# Designing a minibinder for a cyanobacterial plasmid stabilization protein

An aspartate juts from a helix of our target, a plasmid stabilization system protein from Cyanophyceae. In the starting design, it meets both charged arginines and a greasy methionine from a 93-residue minibinder.

Target: MTYKVLITPEAELDLEDAYNWYEQQIMGLGSEFIRVVDASFSAIQRNLFACPNIHQQVRKKLIRKFPYGLLYIIDDVRRYRVFGL

Starting binder: MSPEEFVDSVLRRSPADAVPYFDAIARNPEKRRLFLSKARRIAAGGGAAARRARRLLVLFARLSGEDDGFPRNEPYVVVIMYPLSPSDLEEQQ

Predicted starting complex, target first:
Amino acid sequence: MTYKVLITPEAELDLEDAYNWYEQQIMGLGSEFIRVVDASFSAIQRNLFACPNIHQQVRKKLIRKFPYGLLYIIDDVRRYRVFGL
Amino acid sequence: MSPEEFVDSVLRRSPADAVPYFDAIARNPEKRRLFLSKARRIAAGGGAAARRARRLLVLFARLSGEDDGFPRNEPYVVVIMYPLSPSDLEEQQ
Repeated sequence: MTYKVLITPEAELDLEDAYNWYEQQIMGLGSEFIRVVDASFSAIQRNLFACPNIHQQVRKKLIRKFPYGLLYIIDDVRRYRVFGL
Repeated sequence: MSPEEFVDSVLRRSPADAVPYFDAIARNPEKRRLFLSKARRIAAGGGAAARRARRLLVLFARLSGEDDGFPRNEPYVVVIMYPLSPSDLEEQQ
């Protein structure tokens, strides 16, 4: 079963702001940032439990090359927590 | 440390550093009230501080079982992106 990746409205704004800022520094750098972020989302989707659990159901993945982190929460509708609680 | 000093310290942290303290906030009615009122006031403003406060509010709501507006009728992963703190940058290296 493939979990859908939903990003917060704040994360959408942050992605847009970072893209614009990096593109202003070096043509193509914003596109590279988006590619790295997409790769991180895909990696999370492929292996939800690979990244360290920092607290309860919250896991942390650092984005490669760029100074951003991701916190993600896995939500299972069956009420069984998948986080080993 | 007073409840207000505790809450203020959590509000200044990056999301990754703040999350471990959310249980202590949720279990203490005075800390919970202070956190929610202060975070909501900051979130109503603008700029980076408001975005940080909103990230913390979303995380707090998810961890405390509050409705955060996301659907719960299918499996999904909610992702929050944040700029790294100095301690996060040390971990990256």

The binder slots a strand between the target's strands, pairing backbone to backbone, while its helices cover the surface nearby. Structures and outcomes here are computed rather than measured, with each substitution's effect inferred from a predicted interface. Every mutant is built on, and compared with, the best design so far: the incumbent.

## Arg54→Glu

Arg54→Glu is expected to leave affinity essentially unchanged, so the starting design remains the incumbent. This position in the binder's fourth helix loses its salt bridge to target Glu10 but still rests against that residue. The charge pair appears dispensable.

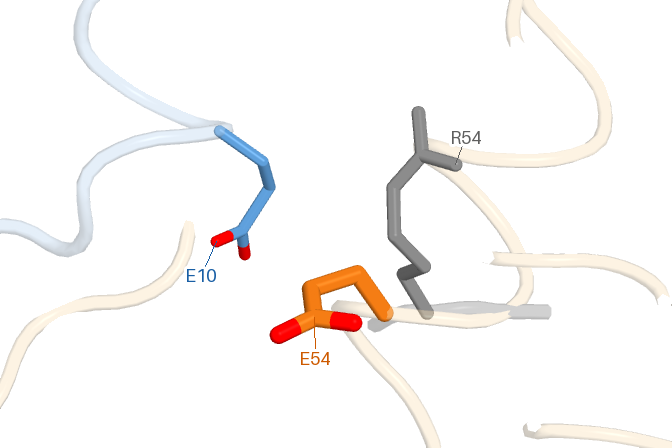
Arg54→Glu beside target Glu10, with the old side chain gray, the new one orange and the target blue. Throughout, dashed lines are the polar contacts of just the one model drawn; the text goes by what most predictions agree on, which may be fewer bonds.

## Tyr82→His + Pro83→Ala + Glu91→Ala

The predicted effect of Tyr82→His + Pro83→Ala + Glu91→Ala is negative, and the mutant is dropped. In the incumbent's strand, Tyr82 lies against target Gly69, Leu70 and Leu71, and Pro83 grazes target Pro67 and Tyr68. Binder Glu91, in the last helix, forms a salt bridge with target Lys60. The mutant cannot be placed reliably, and no single substitution can be blamed.

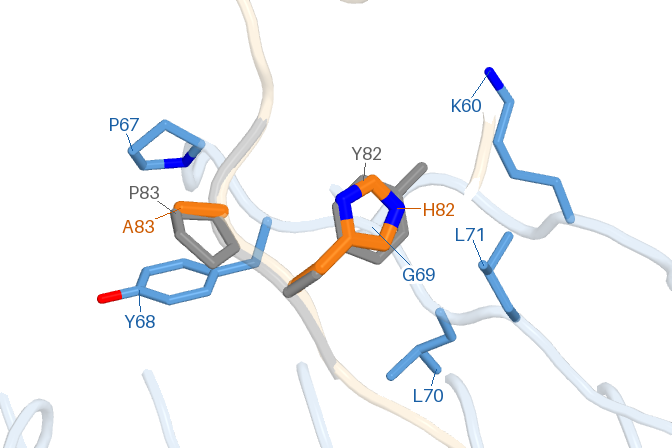
Tyr82→His + Pro83→Ala near target Lys60 and Pro67 through Leu71.

## Tyr76→His

Tyr76→His is expected to enhance affinity and is carried forward. At the start of the binder's strand, histidine keeps tyrosine's packing against target Lys4, Leu6 and Asp75, along with the backbone pairing. A side-chain hydrogen bond to target Asp75 disappears, so the contacts do not explain the gain.

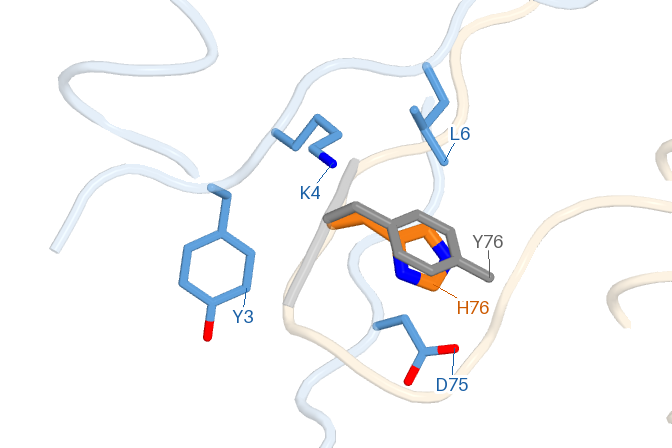
Tyr76→His among target Tyr3, Lys4, Leu6 and Asp75.

## Tyr82→Met + Leu84→Tyr + Gln92→Leu

With Tyr82→Met + Leu84→Tyr + Gln92→Leu, the design is expected to be a much weaker binder and is discarded. The incumbent's Leu84, just past the strand, nestles against target Pro67 and Tyr68, and its Gln92 touches target Leu62. No trustworthy arrangement emerges for the mutant. Losing the binder's Tyr82 is again a possible cause, though again it is not isolated.

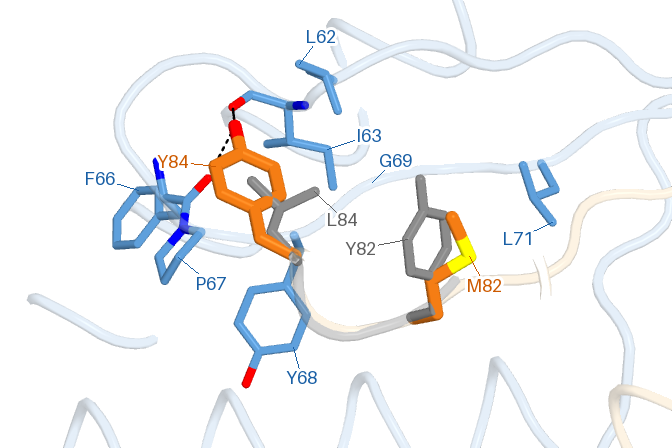
Tyr82→Met + Leu84→Tyr near target Pro67, Tyr68, Gly69 and Leu71.

## Asp23→Asn

Asp23→Asn has a neutral predicted effect and is not kept. Either side chain reaches from the binder's second helix to hydrogen-bond with target Gln56, suggesting that this contact needs no charge.

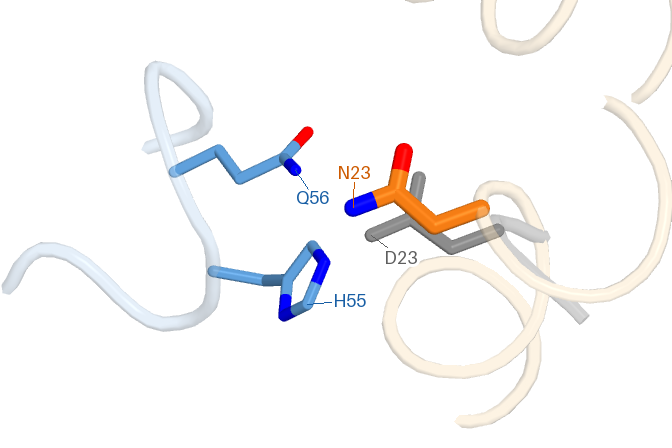
Asp23→Asn beside target His55 and Gln56.

## Val78→Leu

The Val78→Leu mutant is expected to be a stronger binder and becomes the incumbent. This strand position keeps its backbone hydrogen bond to target Ile73, and the longer side chain now reaches target Leu6, plausibly burying more nonpolar surface.

Other contacts shift too. Binder Asp23 and Leu63 pick up target His55 and Gln57, respectively, while binder Leu59 and Phe70 let go of target Leu71 and Leu6.

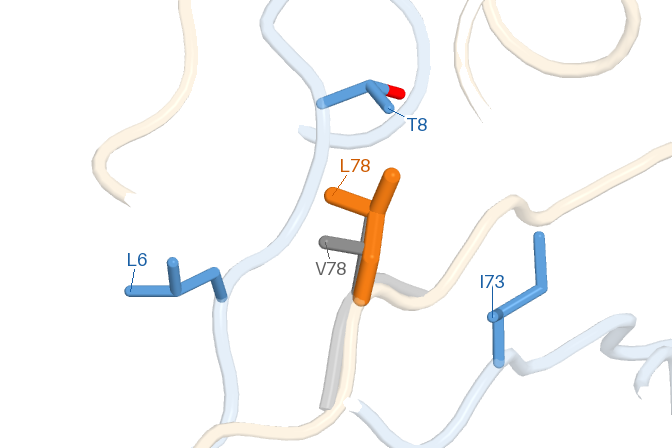
Val78→Leu with target Leu6, Thr8 and Ile73.

## Leu78→Glu

Leu78→Glu is expected to reduce affinity sharply, so leucine stays. The backbone bond to target Ile73 survives, but the side chain no longer packs against target Leu6, although binder Phe70 regains that contact. A carboxylate is probably costly among these nonpolar neighbors, which offer little to replace its surrounding water.

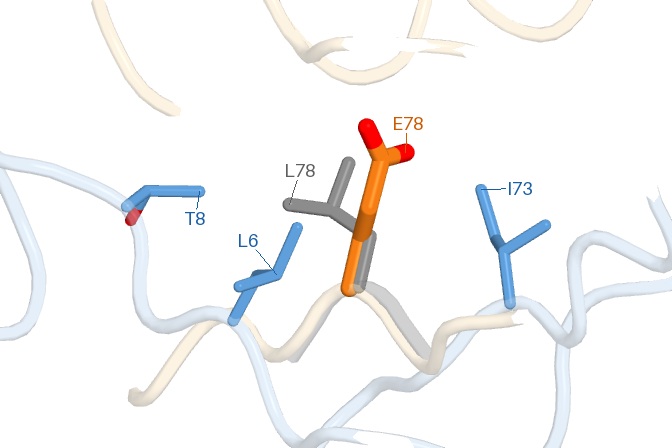
Leu78→Glu with target Leu6, Thr8 and Ile73.

## Arg54→Lys + Ser64→Glu + Gln92→Arg

Predicted affinity holds steady with Arg54→Lys + Ser64→Glu + Gln92→Arg, and the incumbent stands. In the binder's fourth helix, Lys54 gives up the salt bridge to target Glu10, and Glu64 brushes target Gln56 where serine had no lasting contact. Binder Arg92 trades packing against target Leu62 for hydrogen bonds to the backbone of target Ile63 and Phe66. These effects may be small or may cancel.

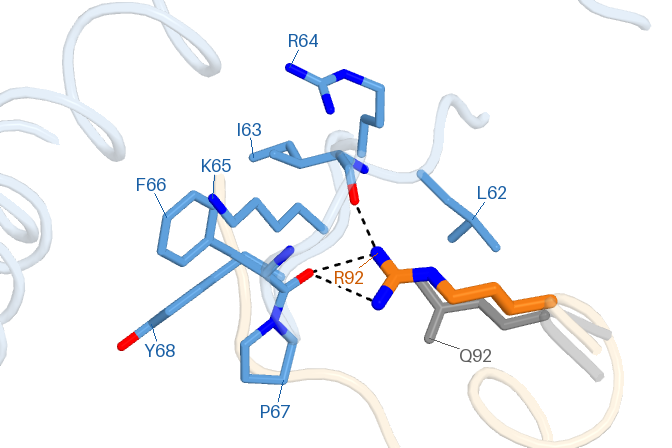
Gln92→Arg beside the target stretch from Leu62 to Tyr68.

## Asp23→Asn, alongside Leu78

Retried on the newer incumbent, Asp23→Asn makes no real difference to predicted affinity and is set aside. This time the binder residue exchanges hydrogen bonds with target His55 and Gln56 for contact with target Phe83, so those bonds seem replaceable.

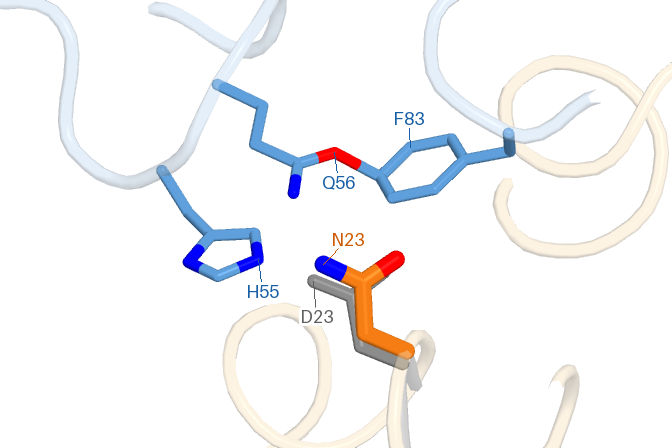
Asp23→Asn with target His55, Gln56 and Phe83.

## Asn73→Gly

The predicted effect of Asn73→Gly is negligible, and asparagine remains. Before and after, this binder loop position only skims the target's Val77, so there is probably little to lose.

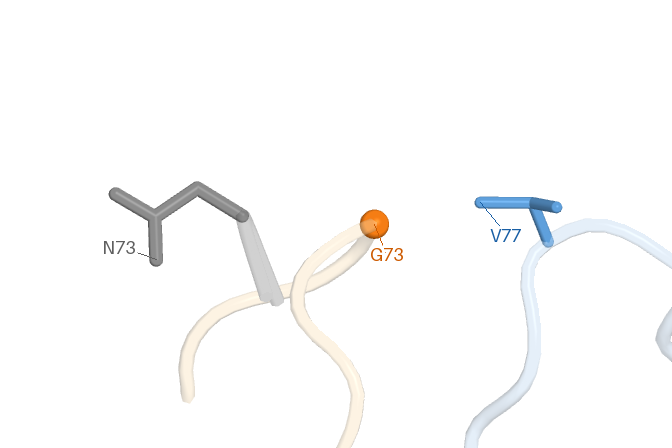
Asn73→Gly near target Val77.

## Arg54→Lys + Arg55→Asp + Met81→Leu

For Arg54→Lys + Arg55→Asp + Met81→Leu, the predicted effect is positive, and all three are carried forward. The binder's fourth helix loses salt bridges from position 54 to target Glu10 and from position 55 to target Asp14. Its new Asp55 hydrogen-bonds to target Thr8 but sits near both of those acids, which would normally repel it.

In the strand, binder Leu81 retains methionine's contacts with target Asp14, Leu15, Tyr68 and Leu70, but not Phe33 or Ile63. Elsewhere, binder Leu59 gains target Ile73, and binder Leu63 gains target Gln56. Repacking may outweigh the poorer charge match, but the credit cannot be assigned to one substitution.

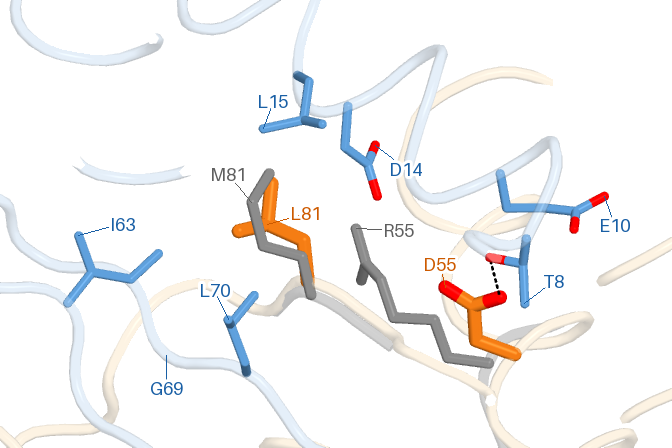
Arg55→Asp + Met81→Leu among target Thr8, Glu10, Asp14, Leu15 and Leu70.

## Phe70→Tyr

Phe70→Tyr is expected to bind about as well as the incumbent and is not adopted. The ring, on a binder loop, stays against target Pro9 but leaves target Thr8, which also loses its hydrogen bond to binder Asp55. Neither lost contact looks essential.

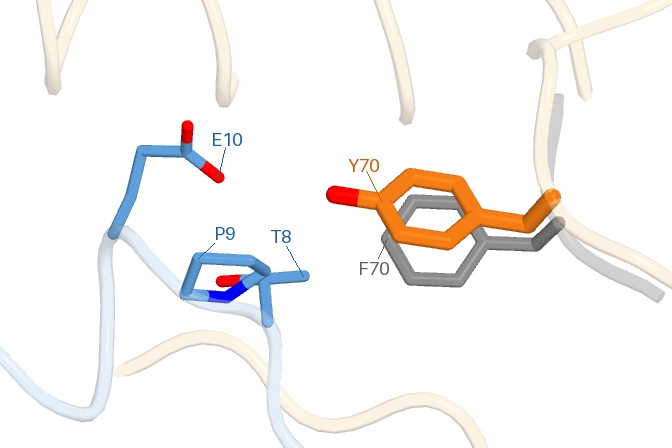
Phe70→Tyr beside target Thr8, Pro9 and Glu10.

## Arg51→Gln

Arg51→Gln is expected to reduce affinity, so arginine is retained. From the binder's fourth helix, it lies along target Glu10, Leu13 and Asp14 and forms salt bridges with target Asp14 and Asp17. Glutamine manages only a hydrogen bond to that Asp14. Some packing elsewhere also goes, as does binder Val79's backbone bond to target Thr8. A long, positive side chain seems to suit this acidic patch.

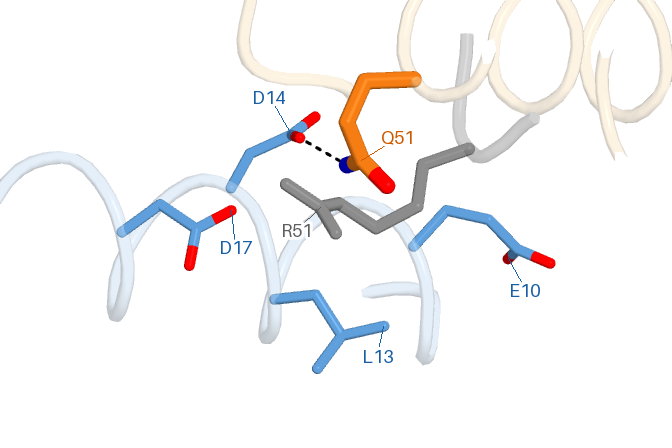
Arg51→Gln facing target Glu10, Leu13, Asp14 and Asp17.

## Lys54→Arg

The reversion Lys54→Arg leaves predicted affinity about level, and lysine stays. The salt bridge to target Glu10 returns and binder Leu81 reaches target Ala11, while binder Asp55 and Leu59 lose touch with target Thr8 and Ile73. Once more, this salt bridge appears to add little.

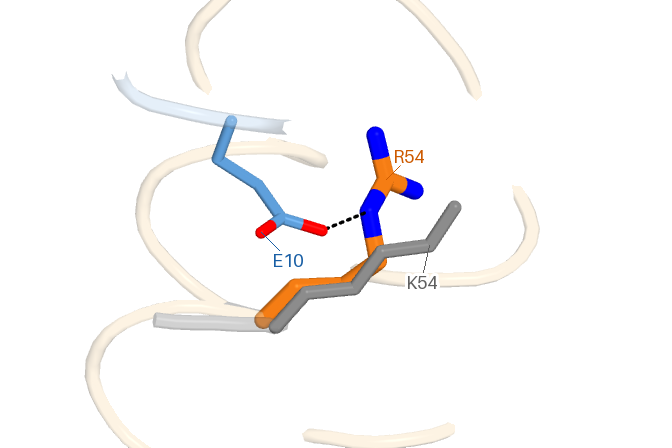
Lys54→Arg beside target Glu10.

## Lys54→Arg + Phe70→Leu + Val77→Ile

No appreciable change in affinity is expected from Lys54→Arg + Phe70→Leu + Val77→Ile, so none is kept. In the strand, binder Ile77 adds target Val5, Ile44, Gln45 and Leu48 to valine's partners, target Tyr3 and Tyr72. Binder Arg54 regains its salt bridge, but binder Leu70 makes only glancing contact, and hydrogen bonds to target Thr8 are lost. Gains and losses may offset each other.

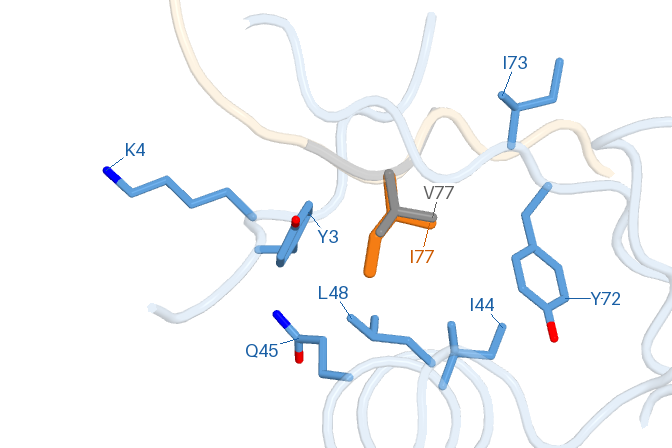
Val77→Ile among target Tyr3, Ile44, Gln45, Leu48 and Tyr72.

## Arg72→Met

Arg72→Met is predicted to be neutral, leaving the incumbent in place. This binder loop residue swaps a salt bridge with target Asp75 for packing against target Leu6, apparently an even trade.

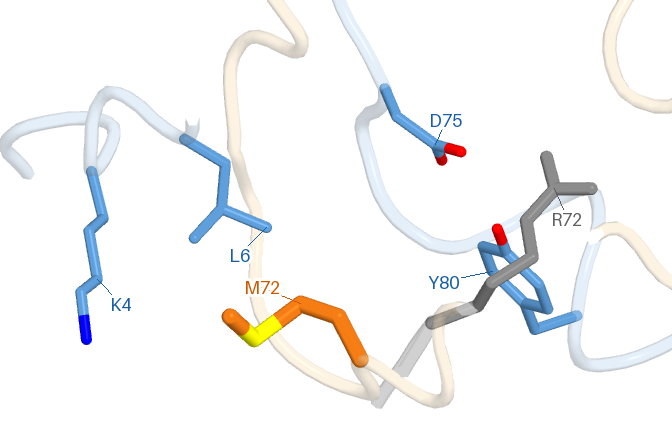
Arg72→Met with target Lys4, Leu6, Asp75 and Tyr80.

## What this target wants

The best design carries Arg54→Lys + Arg55→Asp + Tyr76→His + Val78→Leu + Met81→Leu. Its interface is confidently modelled, and it is expected to be a much stronger binder than the starting design.

Final binder: MSPEEFVDSVLRRSPADAVPYFDAIARNPEKRRLFLSKARRIAAGGGAAARRAKDLLVLFARLSGEDDGFPRNEPHVLVILYPLSPSDLEEQQ

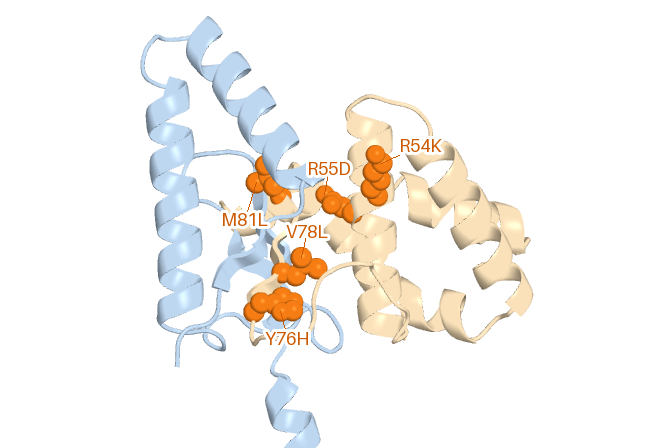
The final complex, with the target pale blue, the binder pale orange and side chains that differ from the start as orange spheres.

The predictions favor a binder strand, spanning positions 76 to 82, that pairs with the target's backbone on both sides and has a nonpolar middle. They prefer histidine to tyrosine at 76, and leucine to valine at 78, within reach of target Leu6. Off the strand, they favor arginine at binder position 51, facing target Asp14 and Asp17. Binder Asp55 and Leu81 are supported only as part of a combination.

The substitutions to avoid, by these predictions, are an acid at binder position 78 and neutral glutamine at 51. Binder Tyr82 and the contacts that follow it are best preserved, since both mutants that replace it, along with other residues, fare poorly. Binder positions 23, 54, 70, 72 and 73 tolerate the substitutions tried, so a salt bridge or hydrogen bond in the model does not by itself mark a residue as important.